# Editing a minibinder against a Paenibacillus peptidase

The target was a papain-like cysteine peptidase from Paenibacillus.

Target sequence: MCTDGQSNDVDIQEYDAVFSLGSNCQTAYQLRRLSLRREAGPLDWFVSKNIDQLIRLIDARFAEFMDLGNLEKISAFRTCYCVRDTRYGILSYHDFPITAKEADWALAYPEFKSKLIRRTERMLQAWEAGERLLFVRVNGGQDDGDRLYYSLKKQVKHSFDLIVIDTLADENAPVTRWVEPSGCIRYSIPKGNDWRGSDKAWNKLLESIRLRHCLSD

Starting minibinder: MSEEERVEATKKFYKLLDSLFEEYRKSGREVDFEEVYKKYEESGLPKFLGLSKDEFKDEIDFKLYSQD

Structure prediction before any mutation:
């Protein structure tokens, strides 16, 4: 049965792995909701708005990221402290539960850091071994996608694509796409109702993306 | 509400989540948000933590994802 003279063939793009590069939790949330990541990455649950600092982190292959000596407890947020990595200007809101003595704010650090190390090593191994990777980032403000692309190109052994997403306050804004000189793919999408973003917009922008060997671990 | 009460409620909150997630893991079922939220409502913790349903969902999502 013909569908209407135009093929329903979406040009499917398969990747060995898909990673969030921030700039907040929206990216990782949406990638999991769309079944494009099975495991957490090292930037999934952080706020990493400053693109220059993210590039420094990538160039350093995550050296010293969230090391205890870099951490500054800022305030309480709901049930956790807000903690900043002062080397990279990156914030955690959900990793350090409030403690009976404020001086013990870092009680959760050994378990937190152990998880972060595993997530980082897993991603860095994919940078070496993955034949085709996808990186996705919600714009931190004034992201220079070409600079981010070239930073990744120095680190990723094989091929990759980069998507940087602008979120617009107009709930009726169309999903639009363009490609920057490096090959960085840009999208503009509606902001959505909360930090998770617009499910409809994310469904559309990633509709052709698949994980190549979607195996249960 | 005193700082001690807030800390105690926070400890109970994470204990509740750990227990619920363990039940799902043992049973092989996927986490059911409405079931988890109902258990939270029944726990008496809402009056100490003051989390809206949306804020509670935020905590569930962050906790689930951070266990990878």
């Amino acid at each position: 049965m013909c569908t209407d003279g135009q093929s329903n063939d979406v040009d499917i793009q398969e990747y060995d792995a898909v990673f969030s590069l921030g700039s907040n939790c929206q990216t990782a949330y949406q990638l999991r909701r769309l079944s494009l990541r099975r495991e957490a990455g090292p930037l999934d649950w952080f706020v990493s708005k400053n693109i220059d600092q993210l590039i420094r982190l990538i160039d350093a292959r995550f050296a010293e990221f969230m090391d205890l000596g870099n951490l500054e407890k800022i305030s309480a947020f709901r049930t956790c402290y807000c903690v900043r990595d002062t080397r990279y200007g990156i914030l955690s809101y959900h990793d350090f539960p409030i403690t009976a003595k404020e001086a013990d704010w870092a009680l959760a650090y050994p378990e937190f850091k152990s998880k972060l190390i595993r997530r980082t090593e897993r991603m860095l191994q994919a940078w070496e071994a993955g034949e085709r990777l996808l990186f996705v980032r919600v714009n931190g403000g004034q992201d220079d996608g070409d600079r981010l692309y070239y930073s990744l190109k120095k680190q990723v052994k094989h091929s990759f694509d980069l998507i940087v997403i602008d979120t617009l306050a107009d709930e009726n804004a169309p999903v639009t796409r363009w490609v920057e000189p490096s090959g960085c793919i840009r999208y503009s999408i509606p902001k959505g109702n909360d930090w998770r973003g617009s499910d409809k917009a994310w469904n559309k922008l990633l509709e052709s993306i698949r994980l190549r060997h979607c195996l249960s671990d | 509400m005193s700082e001690e009460e807030r800390v105690e409620a926070t400890k109970k909150f994470y204990k509740l989540l750990d227990s619920l997630f363990e039940e799902y893991r043992k049973s092989g079922r996927e986490v059911d948000f409405e079931e988890v939220y109902k258990k939270y409502e029944e726990s008496g913790l809402p009056k100490f933590l003051g989390l809206s349903k949306d804020e509670f969902k935020d905590e569930i999502d962050f906790k689930l994802y951070s266990q990878d």

All structures here came from models, and every effect on binding was computed from them rather than measured.

## Round 1: E55→R

Binder E55, in helix 4, rested against target R78. Reversing its charge with arginine left predicted affinity about the same, so the starting design remained the parent.

R55 only grazed target F77, and binder D58 and E59 lost their salt bridges to target R78. The contacts did not explain why those losses cost so little.

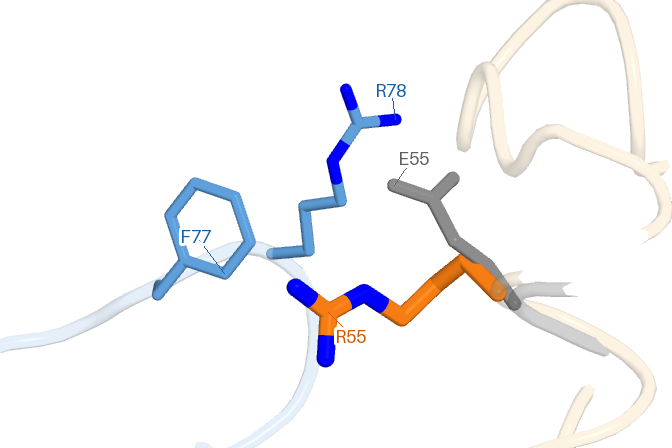
E55→R near target F77 and R78, with the old side chain in gray, the new one in orange and target residues in blue. Here and below, any dashes link polar atoms that lie close in one sampled model; the text follows the consensus of the predictions, so the two can differ.

## Round 2: E59→A/D68→I

Binder E59, in helix 4, formed a salt bridge with target R78, while the terminal D68 touched target E39 and hydrogen-bonded to the backbone of target A40. Making both nonpolar was predicted to weaken binding, and the pair was dropped.

The variant could not be placed reliably on the target. Losing either acid's polar contacts may have contributed.

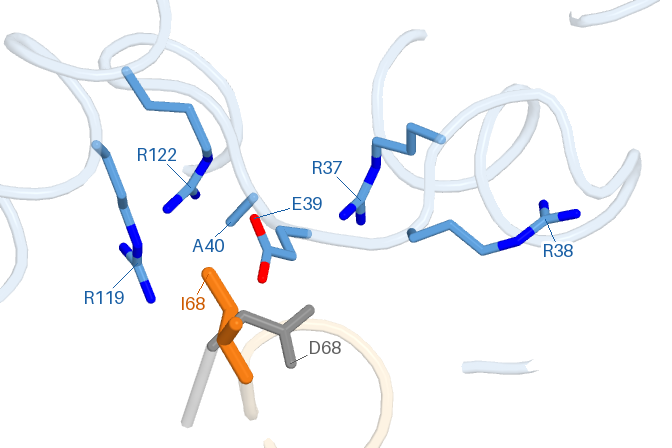
D68→I with target R37, E39, A40 and R119.

## Round 3: F13→T/D58→Q

Binder F13, in helix 1, brushed target T79. In helix 4, D58 made salt bridges with target R78 and R196 and a hydrogen bond with target W195. The double edit underperformed in silico and was discarded.

No dependable binding arrangement emerged. Neutralizing an acid between two arginines is a plausible cause, though shrinking F13 could also have mattered.

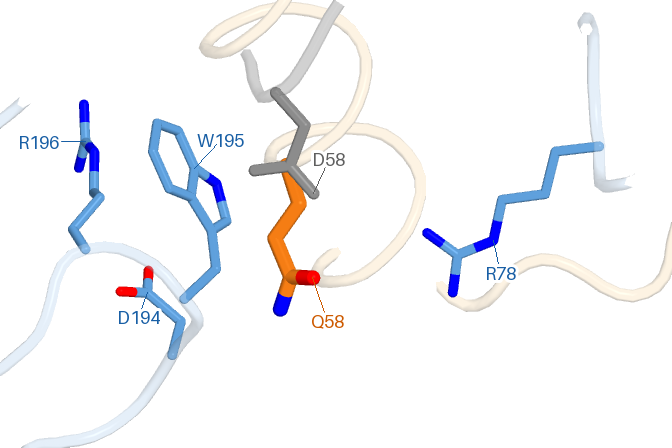
D58→Q with target R78, W195 and R196.

## Round 4: R6→Q

In helix 1, binder R6 hydrogen-bonded to the backbone of target R78. Predicted binding held steady with glutamine, and the parent stayed.

Q6 kept only a faint contact with that residue, suggesting that the hydrogen bond was dispensable.

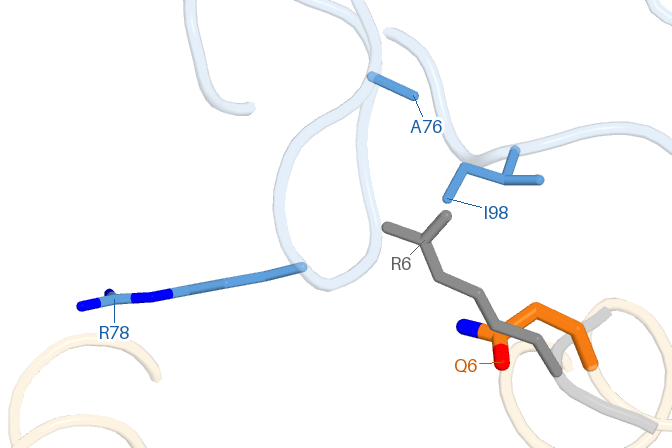
R6→Q near target A76, R78 and I98.

## Round 5: R6→P/L51→A

Both binder residues met target R78, R6 through its hydrogen bond and the loop residue L51 through a glancing contact. Predicted affinity decreased, and neither edit was kept.

The modelled placement was too uncertain to give contacts. Proline lacks the backbone NH that a helix needs and may have distorted helix 1, but it was not tested alone.

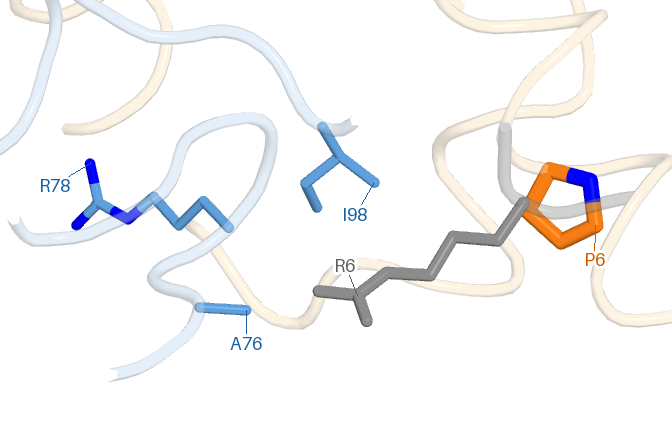
R6→P, with the variant laid onto the parent's pose, near target A76, R78 and I98.

## Round 6: L64→D

Binder L64 sat in helix 4 without a consistent target contact. Aspartate brought a large predicted gain, and this design became the parent.

D64 only just reached target R32. Elsewhere, binder T10 met target I98, and binder E59 lost its salt bridge to target R78. An acid may suit this arginine-rich surface, although these modest changes did not account for the size of the gain.

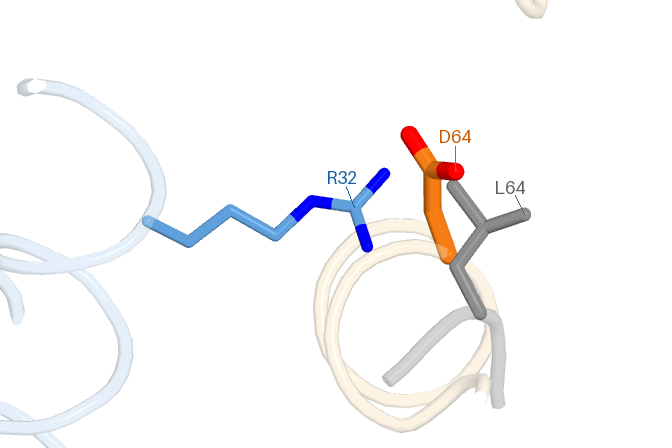
L64→D near target R32.

## Round 7: V7→A/S66→N

Binder V7, in helix 1, lay against target I98, T99 and A100. In helix 4, S66 touched target W45 and made a backbone hydrogen bond with target R119. The variant was predicted to bind better, and both edits were carried forward.

A7 kept valine's partners, while N66 added hydrogen bonds to target W45 and R119. Binder Y14 gained contact with target C80, and binder T10 lost target I98. Asparagine's longer reach offers a likely explanation, but the credit cannot be divided between the edits.

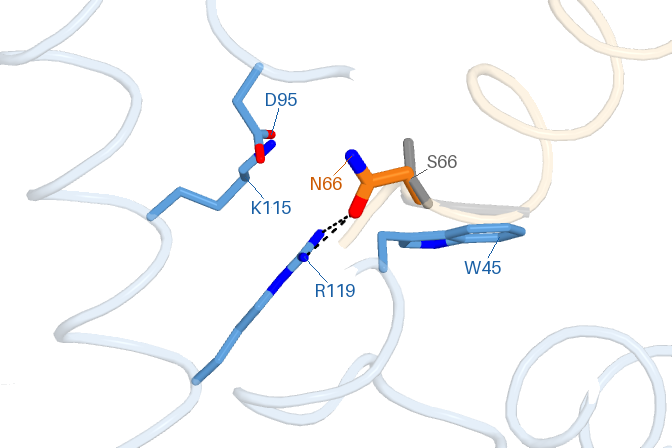
S66→N among target W45, D95, K115 and R119.

## Round 8: Y65→G

Binder Y65, in helix 4, leaned on target Y29, R32 and W45, and its backbone hydrogen-bonded to target R37. With the side chain removed, predicted affinity increased, giving a new parent.

G65 kept that backbone bond and added another to target W45, while binder N66 lost its own bond to that tryptophan. Binder D64 now formed a salt bridge with target R32. The ring had probably obstructed these new polar contacts, enough to outweigh glycine's usual cost in a helix.

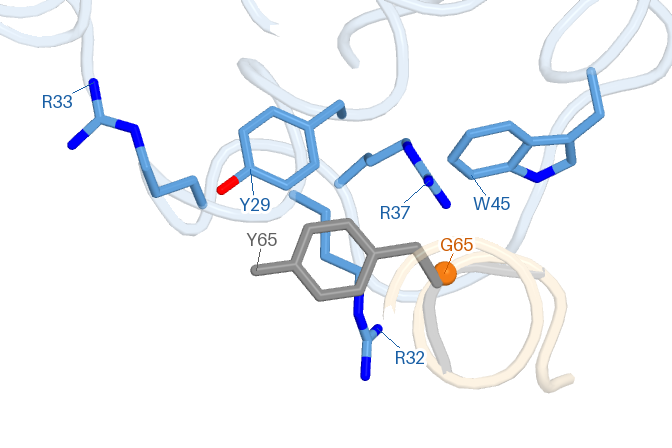
Y65→G with target Y29, R32, R37 and W45.

## Round 9: Y14→S/L49→S

Binder Y14, in helix 1, covered target T79, C80 and P97 and hydrogen-bonded to T79. Binder L49, in helix 3, skimmed the same threonine. The two serines produced a large predicted loss and were rejected.

Neither held a steady target contact. New interactions of binder E59 with target R78 and binder D68 with target K115 did not compensate. Tyrosine, offering both a broad ring and a hydroxyl, was probably the greater loss, though neither edit was isolated.

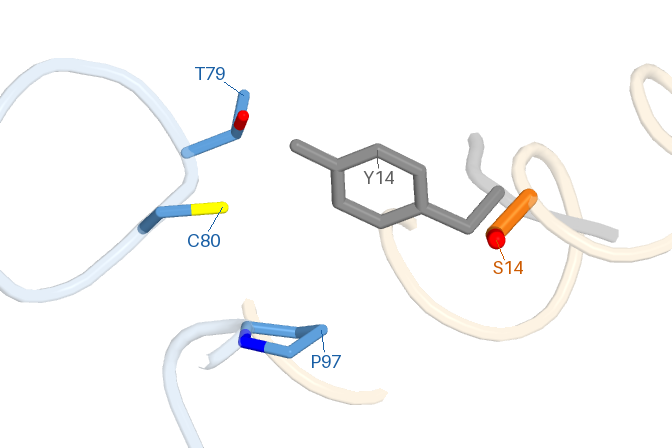
Y14→S beside target T79, C80 and P97.

## Round 10: R6→F/F62→I

By now, binder R6 rested on target I98, and F62, in helix 4, sat against target W45 and H94. The edited design outperformed the parent in silico and replaced it.

F6 stayed on target I98, and I62 kept phenylalanine's partners while also reaching target W195. A nonpolar ring may suit isoleucine better than arginine does, and a compact branched side chain may fit better among the target's aromatics. Either or both could have helped.

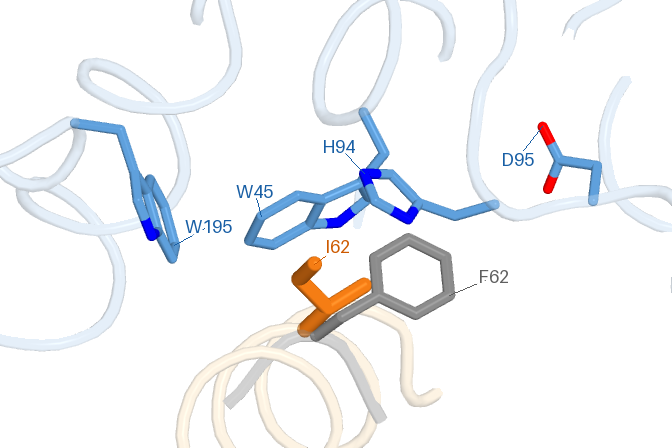
F62→I among target W45, H94 and W195.

## Round 11: K57→Q/G65→W

In helix 4, binder K57 held a positive charge near target R196, and G65 made backbone hydrogen bonds with target R37 and W45. Predicted affinity decreased sharply, so the parent stood.

Q57 removed the like-charge pairing. W65 pressed against target A28, Y29, R32 and W45 but lost the backbone bond to W45. Binder D61 also parted from target Y29, and binder I62 from target W195. Together with round 8, this suggests that bulk at 65 keeps the helix from seating well, although K57→Q may share the blame.

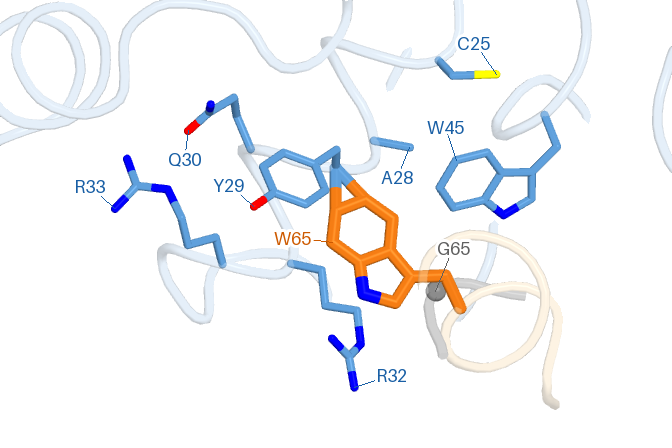
G65→W with target A28, Y29, R32 and W45.

## Round 12: E34→D/Q67→R

Binder E34, in helix 2, had no lasting target contact, and Q67, in the tail, lightly touched target A40 and R119. The pair made no clear difference to predicted binding and was not kept.

D34 stayed out of the interface, R67 came near the like-charged target R32, and binder A7 regained contact with target I98. Any repulsion was apparently small or offset.

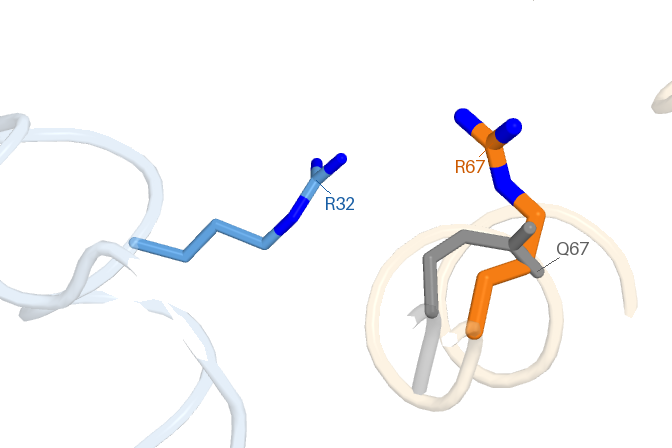
Q67→R near target R32.

## Round 13: E41→L

Binder E41, also in helix 2, had no regular partner on the target. The leucine variant roughly matched the parent in silico and was set aside.

L41 found no partner either, which probably explains the tolerance.

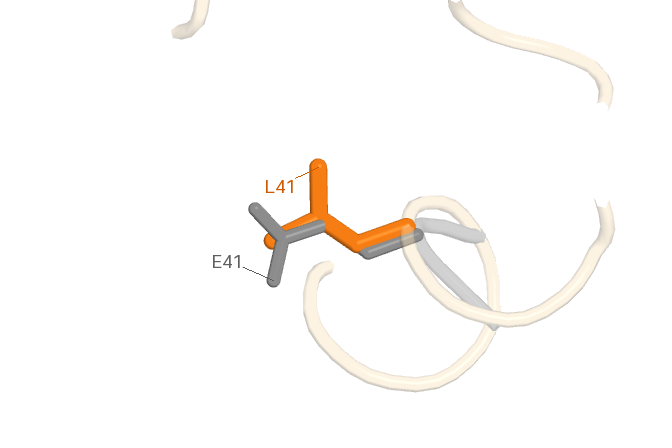
E41→L, with no target residue close enough to draw.

## Round 14: S2→T

Binder S2 lay in the opening loop, without a stable target contact. Threonine left predicted affinity essentially unchanged, and the parent was retained.

T2 was equally unengaged, so its extra methyl group likely had nothing to meet.

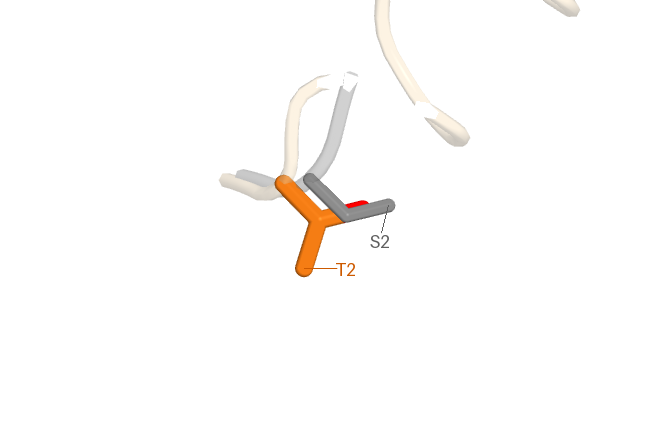
S2→T, with no target residue near enough to show.

## Round 15: E59→Q

In this parent, binder E59 made only marginal contact with target R78 and T79. The glutamine variant was predicted to bind worse and was dropped.

Q59 settled against target R78 and hydrogen-bonded to target T79, while binder N66 gained hydrogen bonds to target D95 and K115. However, binder E55 lost its salt bridge with target R78. Reduced charge attraction may have outweighed the new bonds, but round 1 tolerated a charge reversal nearby, so that reading is tentative.

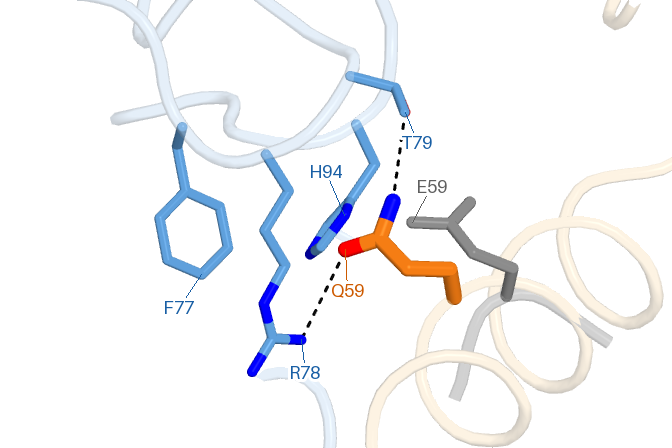
E59→Q with target F77, R78, T79 and H94.

## What this target wants from a binder

The best design came from round 10. It carried R6→F/V7→A/F62→I/L64→D/Y65→G/S66→N and was predicted to bind far better than the start.

Final sequence: MSEEEFAEATKKFYKLLDSLFEEYRKSGREVDFEEVYKKYEESGLPKFLGLSKDEFKDEIDIKDGNQD

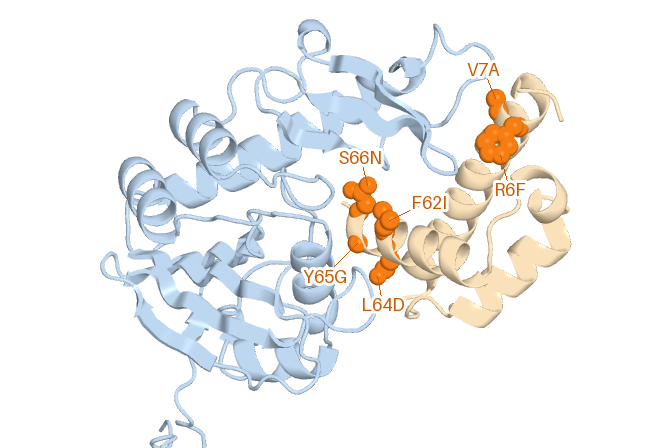
The final complex, with the target in pale blue, the binder in pale orange and side chains that differ from the start as orange spheres.

The predictions favor acids along helix 4 and the tail, facing the target's arginines. In the final model, binder E55 and D58 paired with target R78, binder D58 and D61 with target R196, and binder D68 with target R118 and R119. Binder D64, opposite target R32, had the strongest support from a single edit, and glutamate was preferred to glutamine at 59.

They also favor a close fit around target W45: a compact hydrophobe at binder position 62, glycine at 65 and a hydrogen-bonding amide at 66. On helix 1, they favor tyrosine at 14 against target T79, C80 and P97, with nonpolar F6 and A7 along target I98 to A100. Apart from G65, these preferences came from paired edits.

The changes to avoid are a bulky ring at 65 and neutralizing 59, and more tentatively shrinking Y14, removing the acids at 58 or 68, or putting proline in helix 1. Edits away from the interface, at 2, 34 and 41, offered no predicted benefit.